Student: One glutamate on this target catches my eye, because four neighbouring or nearby residues of the binder all reach for it. The target is 2-oxo-4-hydroxy-4-carboxy-5-ureidoimidazoline decarboxylase from Alphaproteobacteria, perhaps a single domain of it, and the binder is a small protein of 70 residues. Here are the sequences.

Target: MTALFEHSPWVEQRADARASSGNRHADLMAVMYDATSEEQLALIRAHPELAGKAAIDRTLTDASASEQASAGLDRLTPEEYEQFHALNAAYREKFGFPFIICVRLTDKAGILAAMEARLGNDREAEIETALGQIGEIVRLRLEDQAA

Starting binder: QRSTMIQIFIEVLKSMIERRKNGESTLDEEERKEFYEFMKKRIAEWEKKYNEEEDKEDIKELKELLKQLQ

The two are predicted to dock like this:
């Protein structure tokens, strides 16, 4: 069973409690975007870091592990690991939540470039961007379930 | 043209220093040292890449801020 929202099952639960539009992704996005700012931040904070402690400790969900592997994050050189680790720490320090990007739509170079560029954004812009990236992650997970 | 990436990291470092001063930093000692080493390498790359006076001044500021994080 693939977890669509990682450790945030309340999104699916709320969507299940609402009338279906016939488009599951749209229904899930409506729940996510209707949620309070606090709930949205909790959703973002529950998301694992790219090449972070959960990946090192092998405690990622199967979906997260497969997604990170698709971008080669399970095969980092020492230099690449140093870059991801430093940028994850800087991003988390600045914003108070982990960096989120849909890795299936990019590669290692694209992820690093995005981390550096997004460090320049304000916090509200990053919250909105993170929610959009979660939306893309969920869309691709739903497509996998329909296959 | 003045590099926006150097300016972004100046602001990141200022934020890290301020949070550490106020006891608000979430970085542990290992993360701080790793970020320090990462920044040293990035500055060396930028010194090779950027020759404009404004970028050199920004790099100088970045180096001074990095010492405060050490």
């Amino acid at each position: 069973m693939t977890a669509l929202f990682e450790h945030s099952p309340w999104v699916e639960q709320r969507a299940d409690a609402r009338a279906s539009s016939g488009n599951r992704h749209a229904d899930l996005m409506a729940v996510m975007y209707d949620a309070t700012s606090e709930e949205q931040l909790a959703l973002i904070r529950a998301h694992p870091e790219l090449a972070g402690k959960a990946a090192i400790d092998r405690t990622l969900t199967d979906a997260s592990a497969s997604e990170q592997a698709s971008a080669g994050l399970d095969r980092l050189t020492p230099e690449e690991y140093e870059q991801f680790h430093a940028l994850n720490a800087a991003y988390r320090e600045k914003f108070g939540f982990p960096f989120i990007i849909c890795v299936r739509l990019t590669d290692k170079a694209g992820i690093l470039a995005a981390m550096e560029a997004r460090l320049g954004n304000d916090r509200e812009a990053e919250i909105e961007t993170a929610l959009g990236q979660i939306g893309e992650i969920v869309r691709l997970r739903l497509e996998d379930q329909a296959a | 043209q003045r590099s926006t990436m150097i300016q972004i990291f100046i602001e990141v470092l200022k934020s890290m220093i301020e949070r550490r001063k106020n006891g608000e930093s979430t970085l542990d000692e290992e993360e701080r040292k790793e970020f320090y080493e990462f920044m040293k390498k990035r500055i060396a790359e930028w010194e090779k890449k950027y020759n404009e006076e404004e970028d050199k001044e920004d790099i100088k500021e970045l180096k001074e801020l990095l010492k405060q994080l050490q």

Which glutamate is it, and what surrounds it?

Tutor: It is the target's Glu93. The binder's Arg19 forms a salt bridge with it, Ser25 and Thr26 hydrogen-bond to it, and Leu27 rests against it. Around it the target's helices offer two kinds of surface: a greasy strip with Ala86, Leu87, Ala89, Ala90 and Leu119, and charged residues, mostly acids such as Glu82 and Glu116, with Arg92 as a basic exception. The binder covers this with two helices and the loop between them. Every effect on binding I report rests on a computed score of the interface, not on an experiment, and the structures are modelled too.

Student: The first step combines leucine 27 to glutamine with arginine 42 to tyrosine. Leu27, in the loop, lies against the target's Ala89 and Glu93; Arg42, in the second helix, pairs with Glu116. Does the binder then attach to the target better than before?

Tutor: No, it is predicted to attach far less well, so the starting design remains the best design so far. The model settles on no trustworthy pose, so new contacts can't be read. A likely reason is that glutamine is too polar for Leu27's greasy spot and tyrosine lacks the charge to answer Glu116, but the two mutations can't be separated.

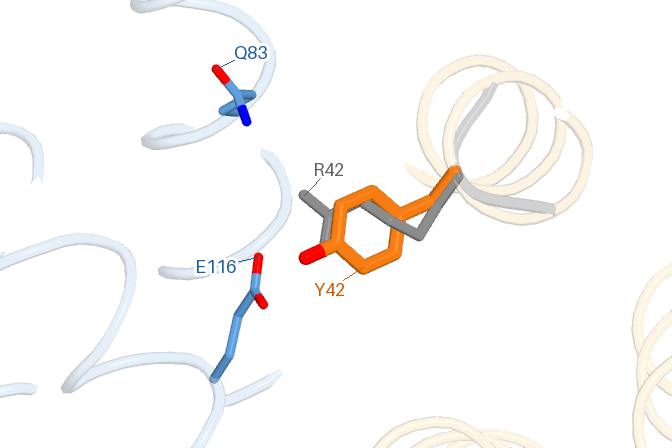
Arginine 42 to tyrosine, old side chain gray and new one orange, laid onto the earlier pose beside the target's Gln83 and Glu116 in blue. Dashes in these pictures mark polar contacts in a single prediction; the description keeps to bonds found in a majority of the models.

Student: Next come valine 12 to glutamate, serine 25 to threonine and glutamate 31 to glutamine. Val12 touches the target's Leu119, Ser25 hydrogen-bonds to Glu93, and Glu31 forms a salt bridge with Arg92. Is it true that this would leave binding unaffected?

Tutor: No, predicted binding would drop, and by a large margin. The best design so far stays as it was. Again the modelled pose is too uncertain to name any new contact. I would infer that a charged glutamate suits neither Leu119 nor the acidic surroundings, though three mutations share the blame.

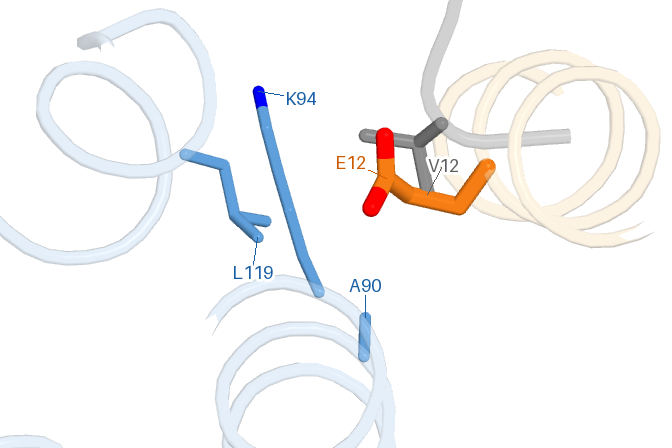
Valine 12 to glutamate, with the target's Ala90, Lys94 and Leu119.

Student: The third step takes phenylalanine 9 to methionine, glutamate 34 to proline and phenylalanine 38 to methionine. Phe9 touches the target's Leu87, Glu116 and Leu119; Glu34 hydrogen-bonds to His85; Phe38 covers Gln83, Ala86 and Leu87. Is this variant predicted to improve on the best design so far?

Tutor: No, it is a large step backward in the prediction, and nothing is carried forward. The contacts are lost from view, since no pose can be relied on. Proline is a poor fit inside a helix, which probably matters here, but the two lost aromatic rings could matter as well.

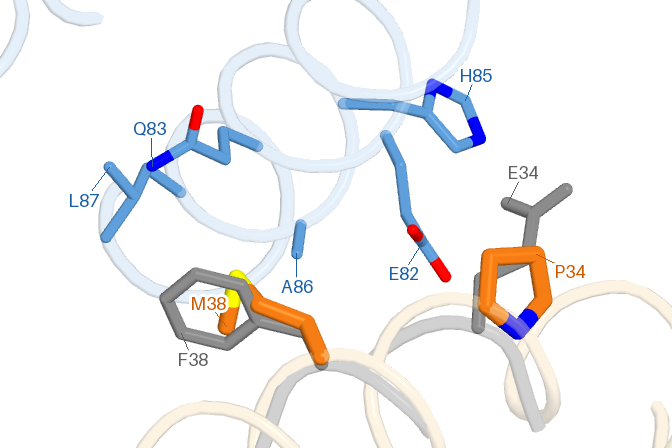
Phenylalanine 38 to methionine and glutamate 34 to proline, laid onto the earlier pose, with the target's Glu82, Gln83, His85, Ala86 and Leu87.

Student: Now a single mutation, lysine 41 to arginine. Lys41 sits in the second helix and forms a salt bridge with the target's Glu82. What is the expected binding outcome?

Tutor: Probably unchanged binding, by the prediction, and the best design so far keeps its lysine. Arg41 forms the same salt bridge with Glu82. Presumably either positive charge serves equally well here.

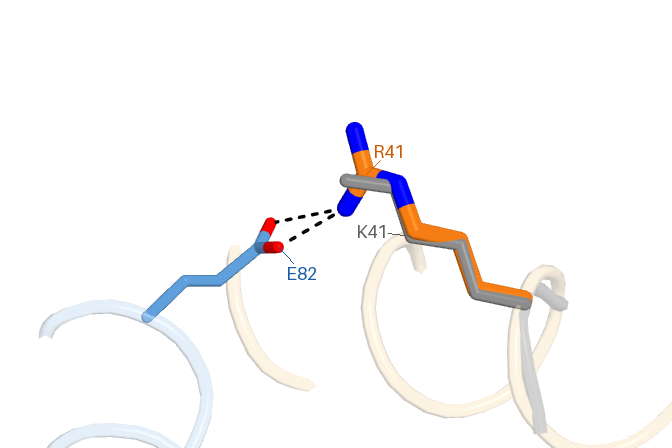
Lysine 41 to arginine, with the target's Glu82.

Student: Then phenylalanine 9 to leucine together with phenylalanine 38 to tyrosine. As before, Phe9 meets the target's Leu87, Glu116 and Leu119, while Phe38 meets Gln83, Ala86 and Leu87. What would you expect?

Tutor: Expect stronger binding, according to the prediction; both mutations are carried forward. Leu9 has only a marginal contact with Ala90, while Tyr38 keeps all three of Phe38's neighbours. Elsewhere Met5 reaches Leu119 and Val12 reaches Ala90 and Glu93, but the hydrogen bond from Ser25 to Glu93 goes. Tyrosine plausibly suits a place that is part greasy, part polar, since it has both a ring and a hydroxyl. The gain still belongs to the pair, not to either one.

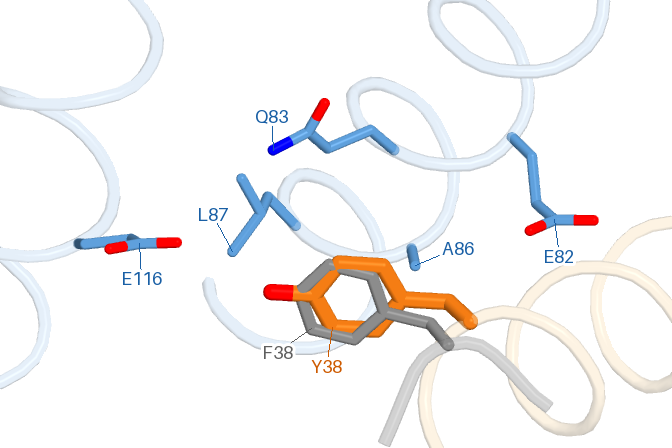
Phenylalanine 38 to tyrosine, with the target's Glu82, Gln83, Ala86, Leu87 and Glu116.

Student: From that new best, glutamate 34 to alanine. Glu34, in the second helix, hydrogen-bonds to the target's His85 and rests against it. Does the binder attach better without it?

Tutor: Yes, it is predicted to attach better, and Ala34 joins the best design so far. The small side chain only grazes His85 and Ala86. The pose shifts: Met5 moves from Leu119 to Ala117, Ile8 touches Gly120, and Val12 goes from Ala90 and Glu93 to Leu119. My inference is that a negative charge was unwelcome near so many target acids, and cost more than its bond to His85 returned.

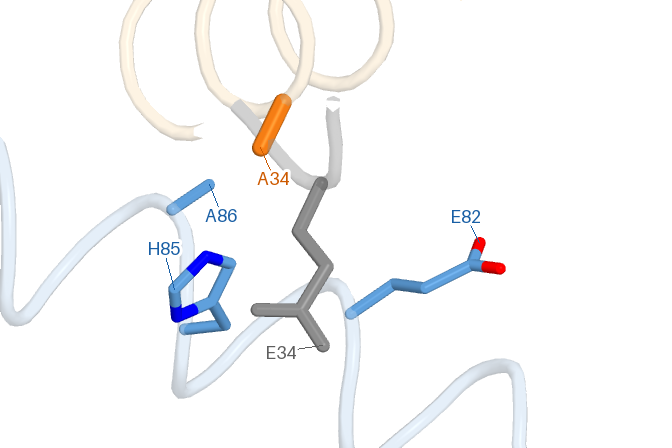
Glutamate 34 to alanine, with the target's Glu82, His85 and Ala86.

Student: Isoleucine 8 to threonine comes next. Ile8, in the first helix, rests on the target's Leu119 and Gly120. Is it true that binding would be unaffected?

Tutor: No, binding is predicted to drop, so Ile8 stays. Thr8 still touches both Leu119 and Gly120, and Ala34 gains a contact with Ala86, so a contact list alone would miss the loss. The likely reason is that threonine is smaller and more polar, and so offers Leu119 less greasy surface.

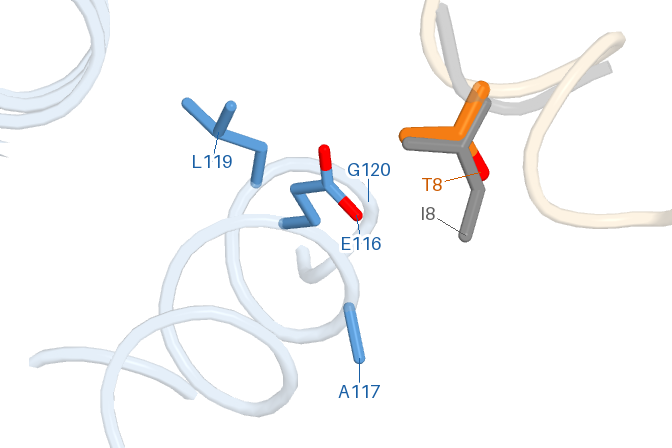
Isoleucine 8 to threonine, with the target's Glu116, Ala117, Leu119 and Gly120.

Student: Now serine 15 to leucine, glutamate 37 to arginine and glutamate 45 to glutamine, none of which has a steady contact with the target beforehand. Is this variant predicted to beat the best design so far?

Tutor: No, the two come out roughly equal in the prediction, and the three mutations are set aside. There are new contacts all the same: Leu15 lies against Glu93 and Lys94, and Arg37 forms a salt bridge with Glu82. Gln45 still touches nothing steadily. The contacts don't explain why these additions bring no predicted gain.

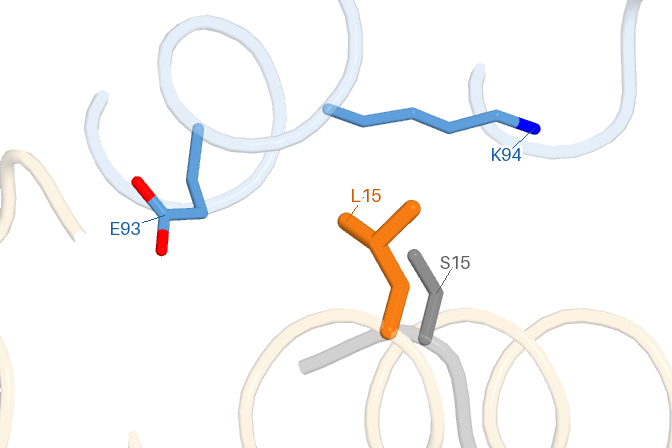
Serine 15 to leucine, with the target's Glu93 and Lys94.

Student: Methionine 16 to valine, then. Met16 is in the first helix, against the target's Ala90. What is the expected binding outcome?

Tutor: Probably much diminished binding, as modelled, so Met16 remains. Val16 loses Ala90 and only brushes Glu93. Glu30's hydrogen bond to His85 disappears too, along with Phe35's contact with Ala86. Valine is shorter than methionine, and probably can't fill the space beside Ala90.

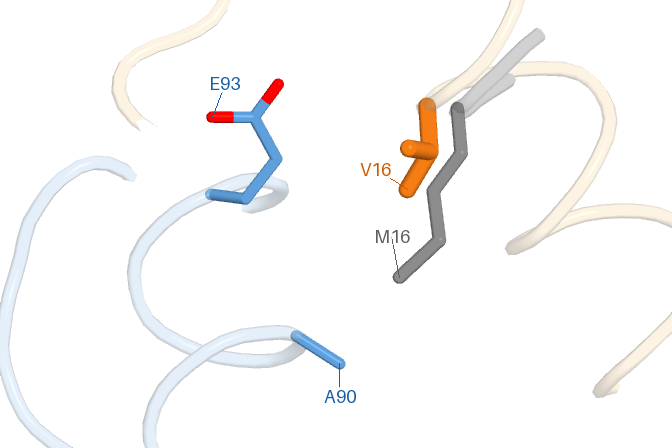
Methionine 16 to valine, with the target's Ala90 and Glu93.

Student: What would you expect from tyrosine 38 to threonine plus arginine 42 to serine? In the best design so far, Tyr38 covers the target's Gln83, Ala86 and Leu87 and hydrogen-bonds to Glu116, which also pairs with Arg42.

Tutor: Expect much weaker binding, on this prediction; both old residues stay. Thr38 keeps only Ala86, and Ser42 has no steady contact. The pose shifts, with Met5 back on Leu119, Val12 back on Ala90 and Glu93, and Met16 off Ala90. The pair gives up an aromatic ring and a positive charge, which probably hurts, but their shares can't be told apart.

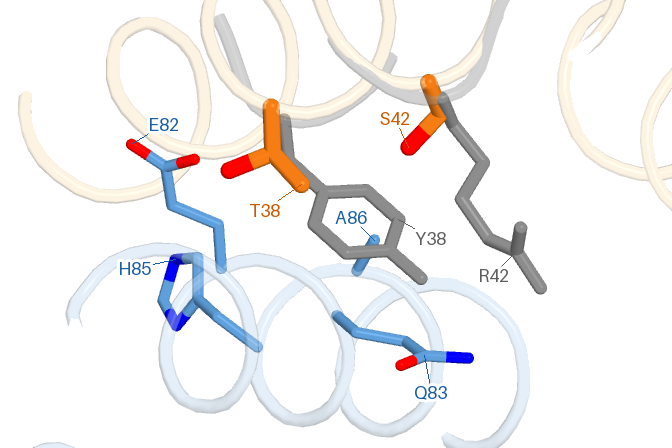
Tyrosine 38 to threonine and arginine 42 to serine, the old binder laid onto the new pose, with the target's Glu82, Gln83, His85 and Ala86.

Student: A single mutation again: phenylalanine 35 to leucine. Phe35, in the second helix, lies against the target's Ala86 and Ala90. Does the binder attach better?

Tutor: No, it is predicted to attach far less well, and Phe35 stays. Leu35 still touches both alanines, so the direct contacts don't account for the size of the drop. Nearby, Glu30 loses its hydrogen bond to His85, while Ala34 picks up His85 and Ala86 and Met16 picks up Glu93. Losing the broad aromatic ring may be part of it.

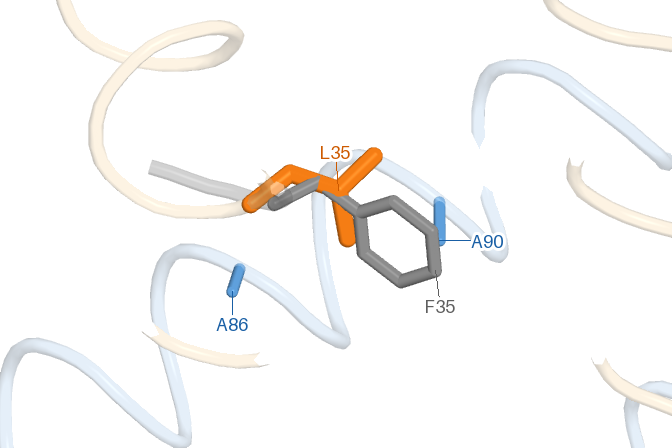
Phenylalanine 35 to leucine, with the target's Ala86 and Ala90.

Student: Leucine 27 returns, this time alone and to alanine. It still rests on the target's Ala89 and Glu93. Would binding be unaffected?

Tutor: No, binding is predicted to drop sharply, so Leu27 is kept. Ala27 makes no steady contact, and the pose shifts: Met5 and Val12 trade partners, and Ile8 leaves Gly120. Alanine is probably just too small to reach across from the loop.

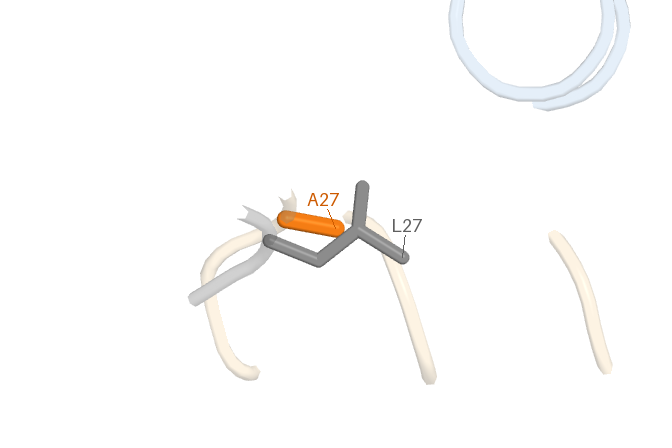
Leucine 27 to alanine, the old binder laid onto the new pose, with no target residue close enough to be drawn.

Student: The next step joins methionine 5 to lysine, arginine 19 to histidine and glutamate 30 to glutamine. Met5 touches the target's Glu116 and Ala117, Arg19 has its salt bridge with Glu93, and Glu30 hydrogen-bonds to His85. Is this predicted to be an improvement?

Tutor: No, a step backward in the prediction, and the best design so far is unchanged. Lys5 finds no steady partner, even with Glu116 close to the old methionine. His19 swaps the salt bridge for a hydrogen bond to Glu93, and Gln30 hardly meets His85. Weaker charge pairing at Glu93 is a plausible contributor, but three mutations came together.

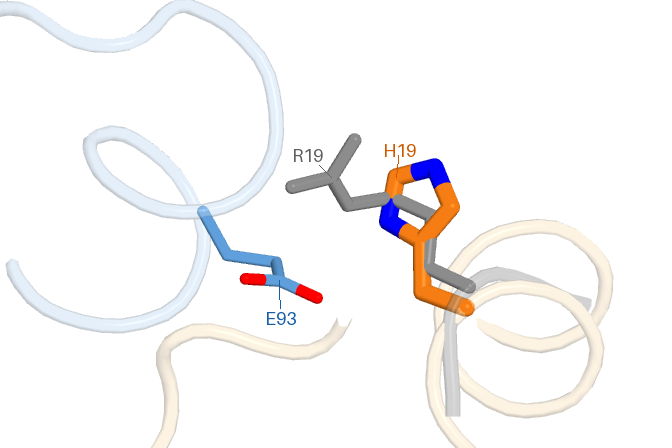
Arginine 19 to histidine, with the target's Glu93.

Student: And isoleucine 8 to alanine, leucine 27 to isoleucine and arginine 42 to tyrosine? These residues touch, in turn, the target's Leu119 and Gly120, its Ala89 and Glu93, and its Glu116. What is the expected binding outcome?

Tutor: Probably diminished binding, by the prediction, so all three are dropped. Ala8 keeps Leu119 but not Gly120, Ile27 has only faint contacts, and Tyr42 has no steady one. Met5 and Leu9 now touch Leu119, and Glu11 touches Lys94, but Met16 leaves Ala90. Less greasy surface and a missing positive charge probably both count, in unknown proportion.

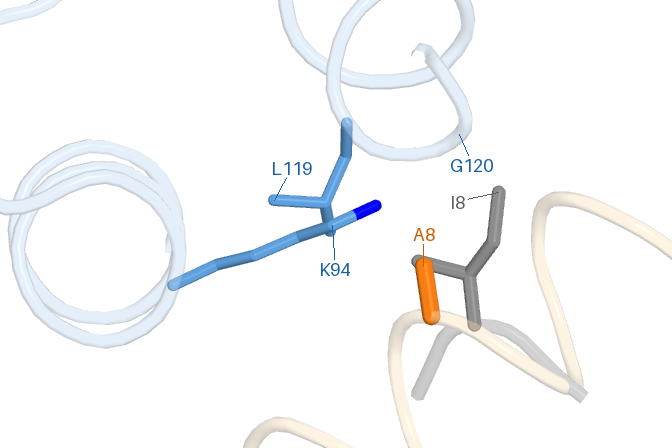
Isoleucine 8 to alanine, the old binder laid onto the new pose, with the target's Lys94, Leu119 and Gly120.

Student: Suppose valine 12 to phenylalanine, threonine 26 to glutamine and phenylalanine 35 to leucine are applied together. Val12 touches the target's Leu119, Thr26 makes two hydrogen bonds to Glu93, one of them through its backbone, and Phe35 touches Ala86 and Ala90. What would you expect?

Tutor: Expect roughly unchanged binding, as predicted, and the best design so far stands. Phe12 reaches Ala90, Lys94 and Leu119, Gln26 keeps only the backbone hydrogen bond, and Leu35 keeps only Ala90. Met16 leaves Ala90, and Arg19 no longer rests against Glu93. Leu35 alone was predicted to be very costly, so something here seems to compensate, perhaps the large ring at position 12, though no variant tests that.

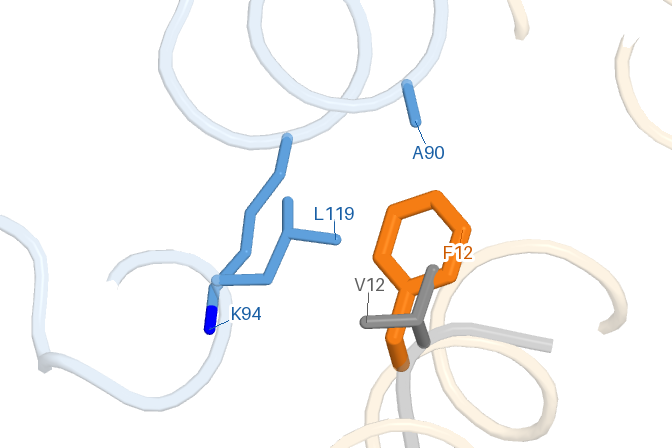
Valine 12 to phenylalanine, with the target's Ala90, Lys94 and Leu119.

Student: Glutamate 31 to aspartate is on its own. Glu31, in the second helix, has a salt bridge with the target's Arg92 and touches Ala89. Does it make the binder attach better?

Tutor: No, about as before, in the prediction, and Glu31 is retained. Asp31 keeps Arg92 and Ala89 and adds a hydrogen bond to His85, while Glu30 loses its own bond to that histidine. Keeping the negative charge opposite Arg92 is probably what makes the two interchangeable.

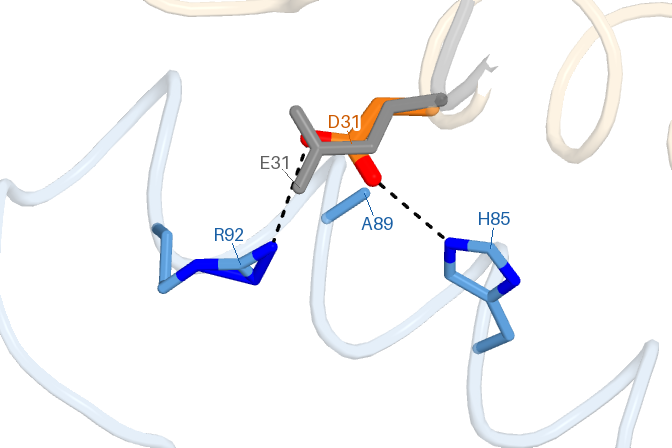
Glutamate 31 to aspartate, with the target's His85, Ala89 and Arg92.

Student: Is it true that phenylalanine 35 to histidine with arginine 42 to methionine would leave binding unaffected? Phe35 rests on the target's Ala86 and Ala90, and Arg42 pairs with Glu116.

Tutor: No, predicted binding would drop a long way, and neither mutation is kept. The model can't place this variant with any assurance, so its contacts stay unknown. Histidine is more polar than a site between alanines would seem to want, and methionine can't pair with Glu116; either could be responsible.

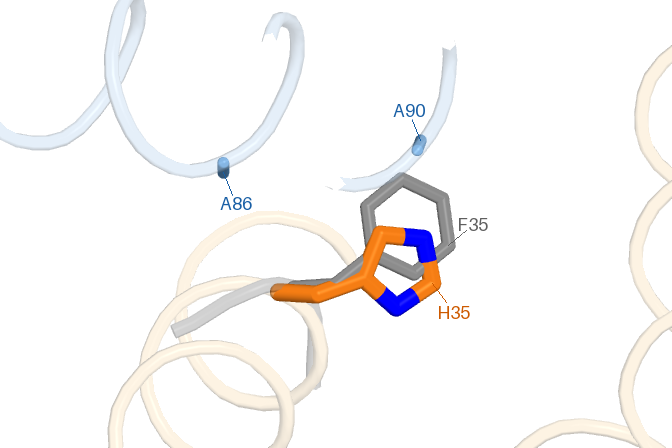
Phenylalanine 35 to histidine, laid onto the earlier pose, with the target's Ala86 and Ala90.

Student: Serine 15 to leucine and glutamate 37 to arginine come back, now with tryptophan 46 to phenylalanine. None of the three old residues has a steady contact with the target. Is the variant predicted to improve on the best design so far?

Tutor: Yes, an improvement, by the prediction, and all three mutations are carried forward. Leu15 lies against Lys94, Arg37 forms a salt bridge with Glu82, and Phe46 touches nothing steadily. Arginine's charge plainly suits Glu82, yet the same two mutations gave no predicted gain beside Gln45. The contacts don't show what makes the difference.

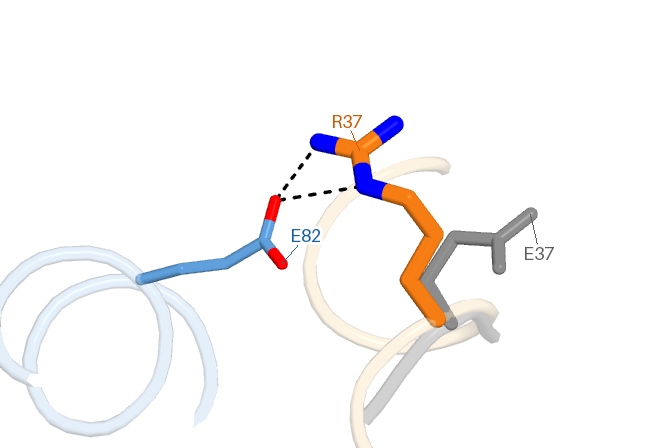
Glutamate 37 to arginine, with the target's Glu82.

Student: That was the last step. Which design is best overall?

Tutor: The one just made. It carries Leu9, Leu15, Ala34, Arg37, Tyr38 and Phe46, and is predicted to bind far better than the starting design. Whether it really binds is unknown.

Final binder: QRSTMIQILIEVLKLMIERRKNGESTLDEEERKAFYRYMKKRIAEFEKKYNEEEDKEDIKELKELLKQLQ

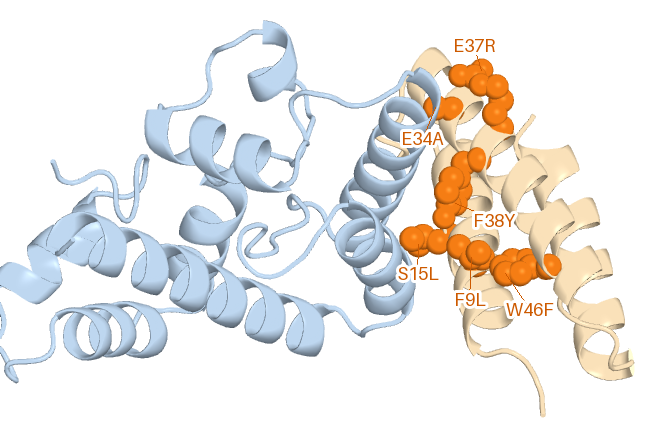
The whole final complex, target pale blue and binder pale orange, with the side chains that differ from the start as orange spheres.

Student: So what does this target want from a binder?

Tutor: The predictions favor well-filled greasy contacts first. Keep leucine at 27, against Ala89 and Glu93, and methionine at 16, against Ala90: trimming either one alone was very costly. Keep isoleucine at 8 for Leu119, where threonine alone did worse. Phenylalanine is the safest choice at 35, although leucine passed in one combination. Position 12 wants something greasy, valine or perhaps phenylalanine.

Student: And the charges?

Tutor: Match them to the target's. The predictions favor arginine at 19 for Glu93, at 37 for Glu82 and at 42 for Glu116, though each was tested only in company. An acid at 31 answers Arg92, and glutamate and aspartate scored alike. Tyrosine at 38 covers Gln83, Ala86 and Leu87 and bonds to Glu116, but it arrived together with Leu9, so its own share is uncertain.

Student: What should a designer avoid?

Tutor: An acid at 34, where small alanine is predicted to do better even without the bond to His85. Be wary, too, of proline there, of glutamate at 12 and of lysine at 5, all of which appeared only in losing combinations. And don't judge by contacts alone: Thr8 and Leu35 kept their neighbours and were still predicted to bind less well.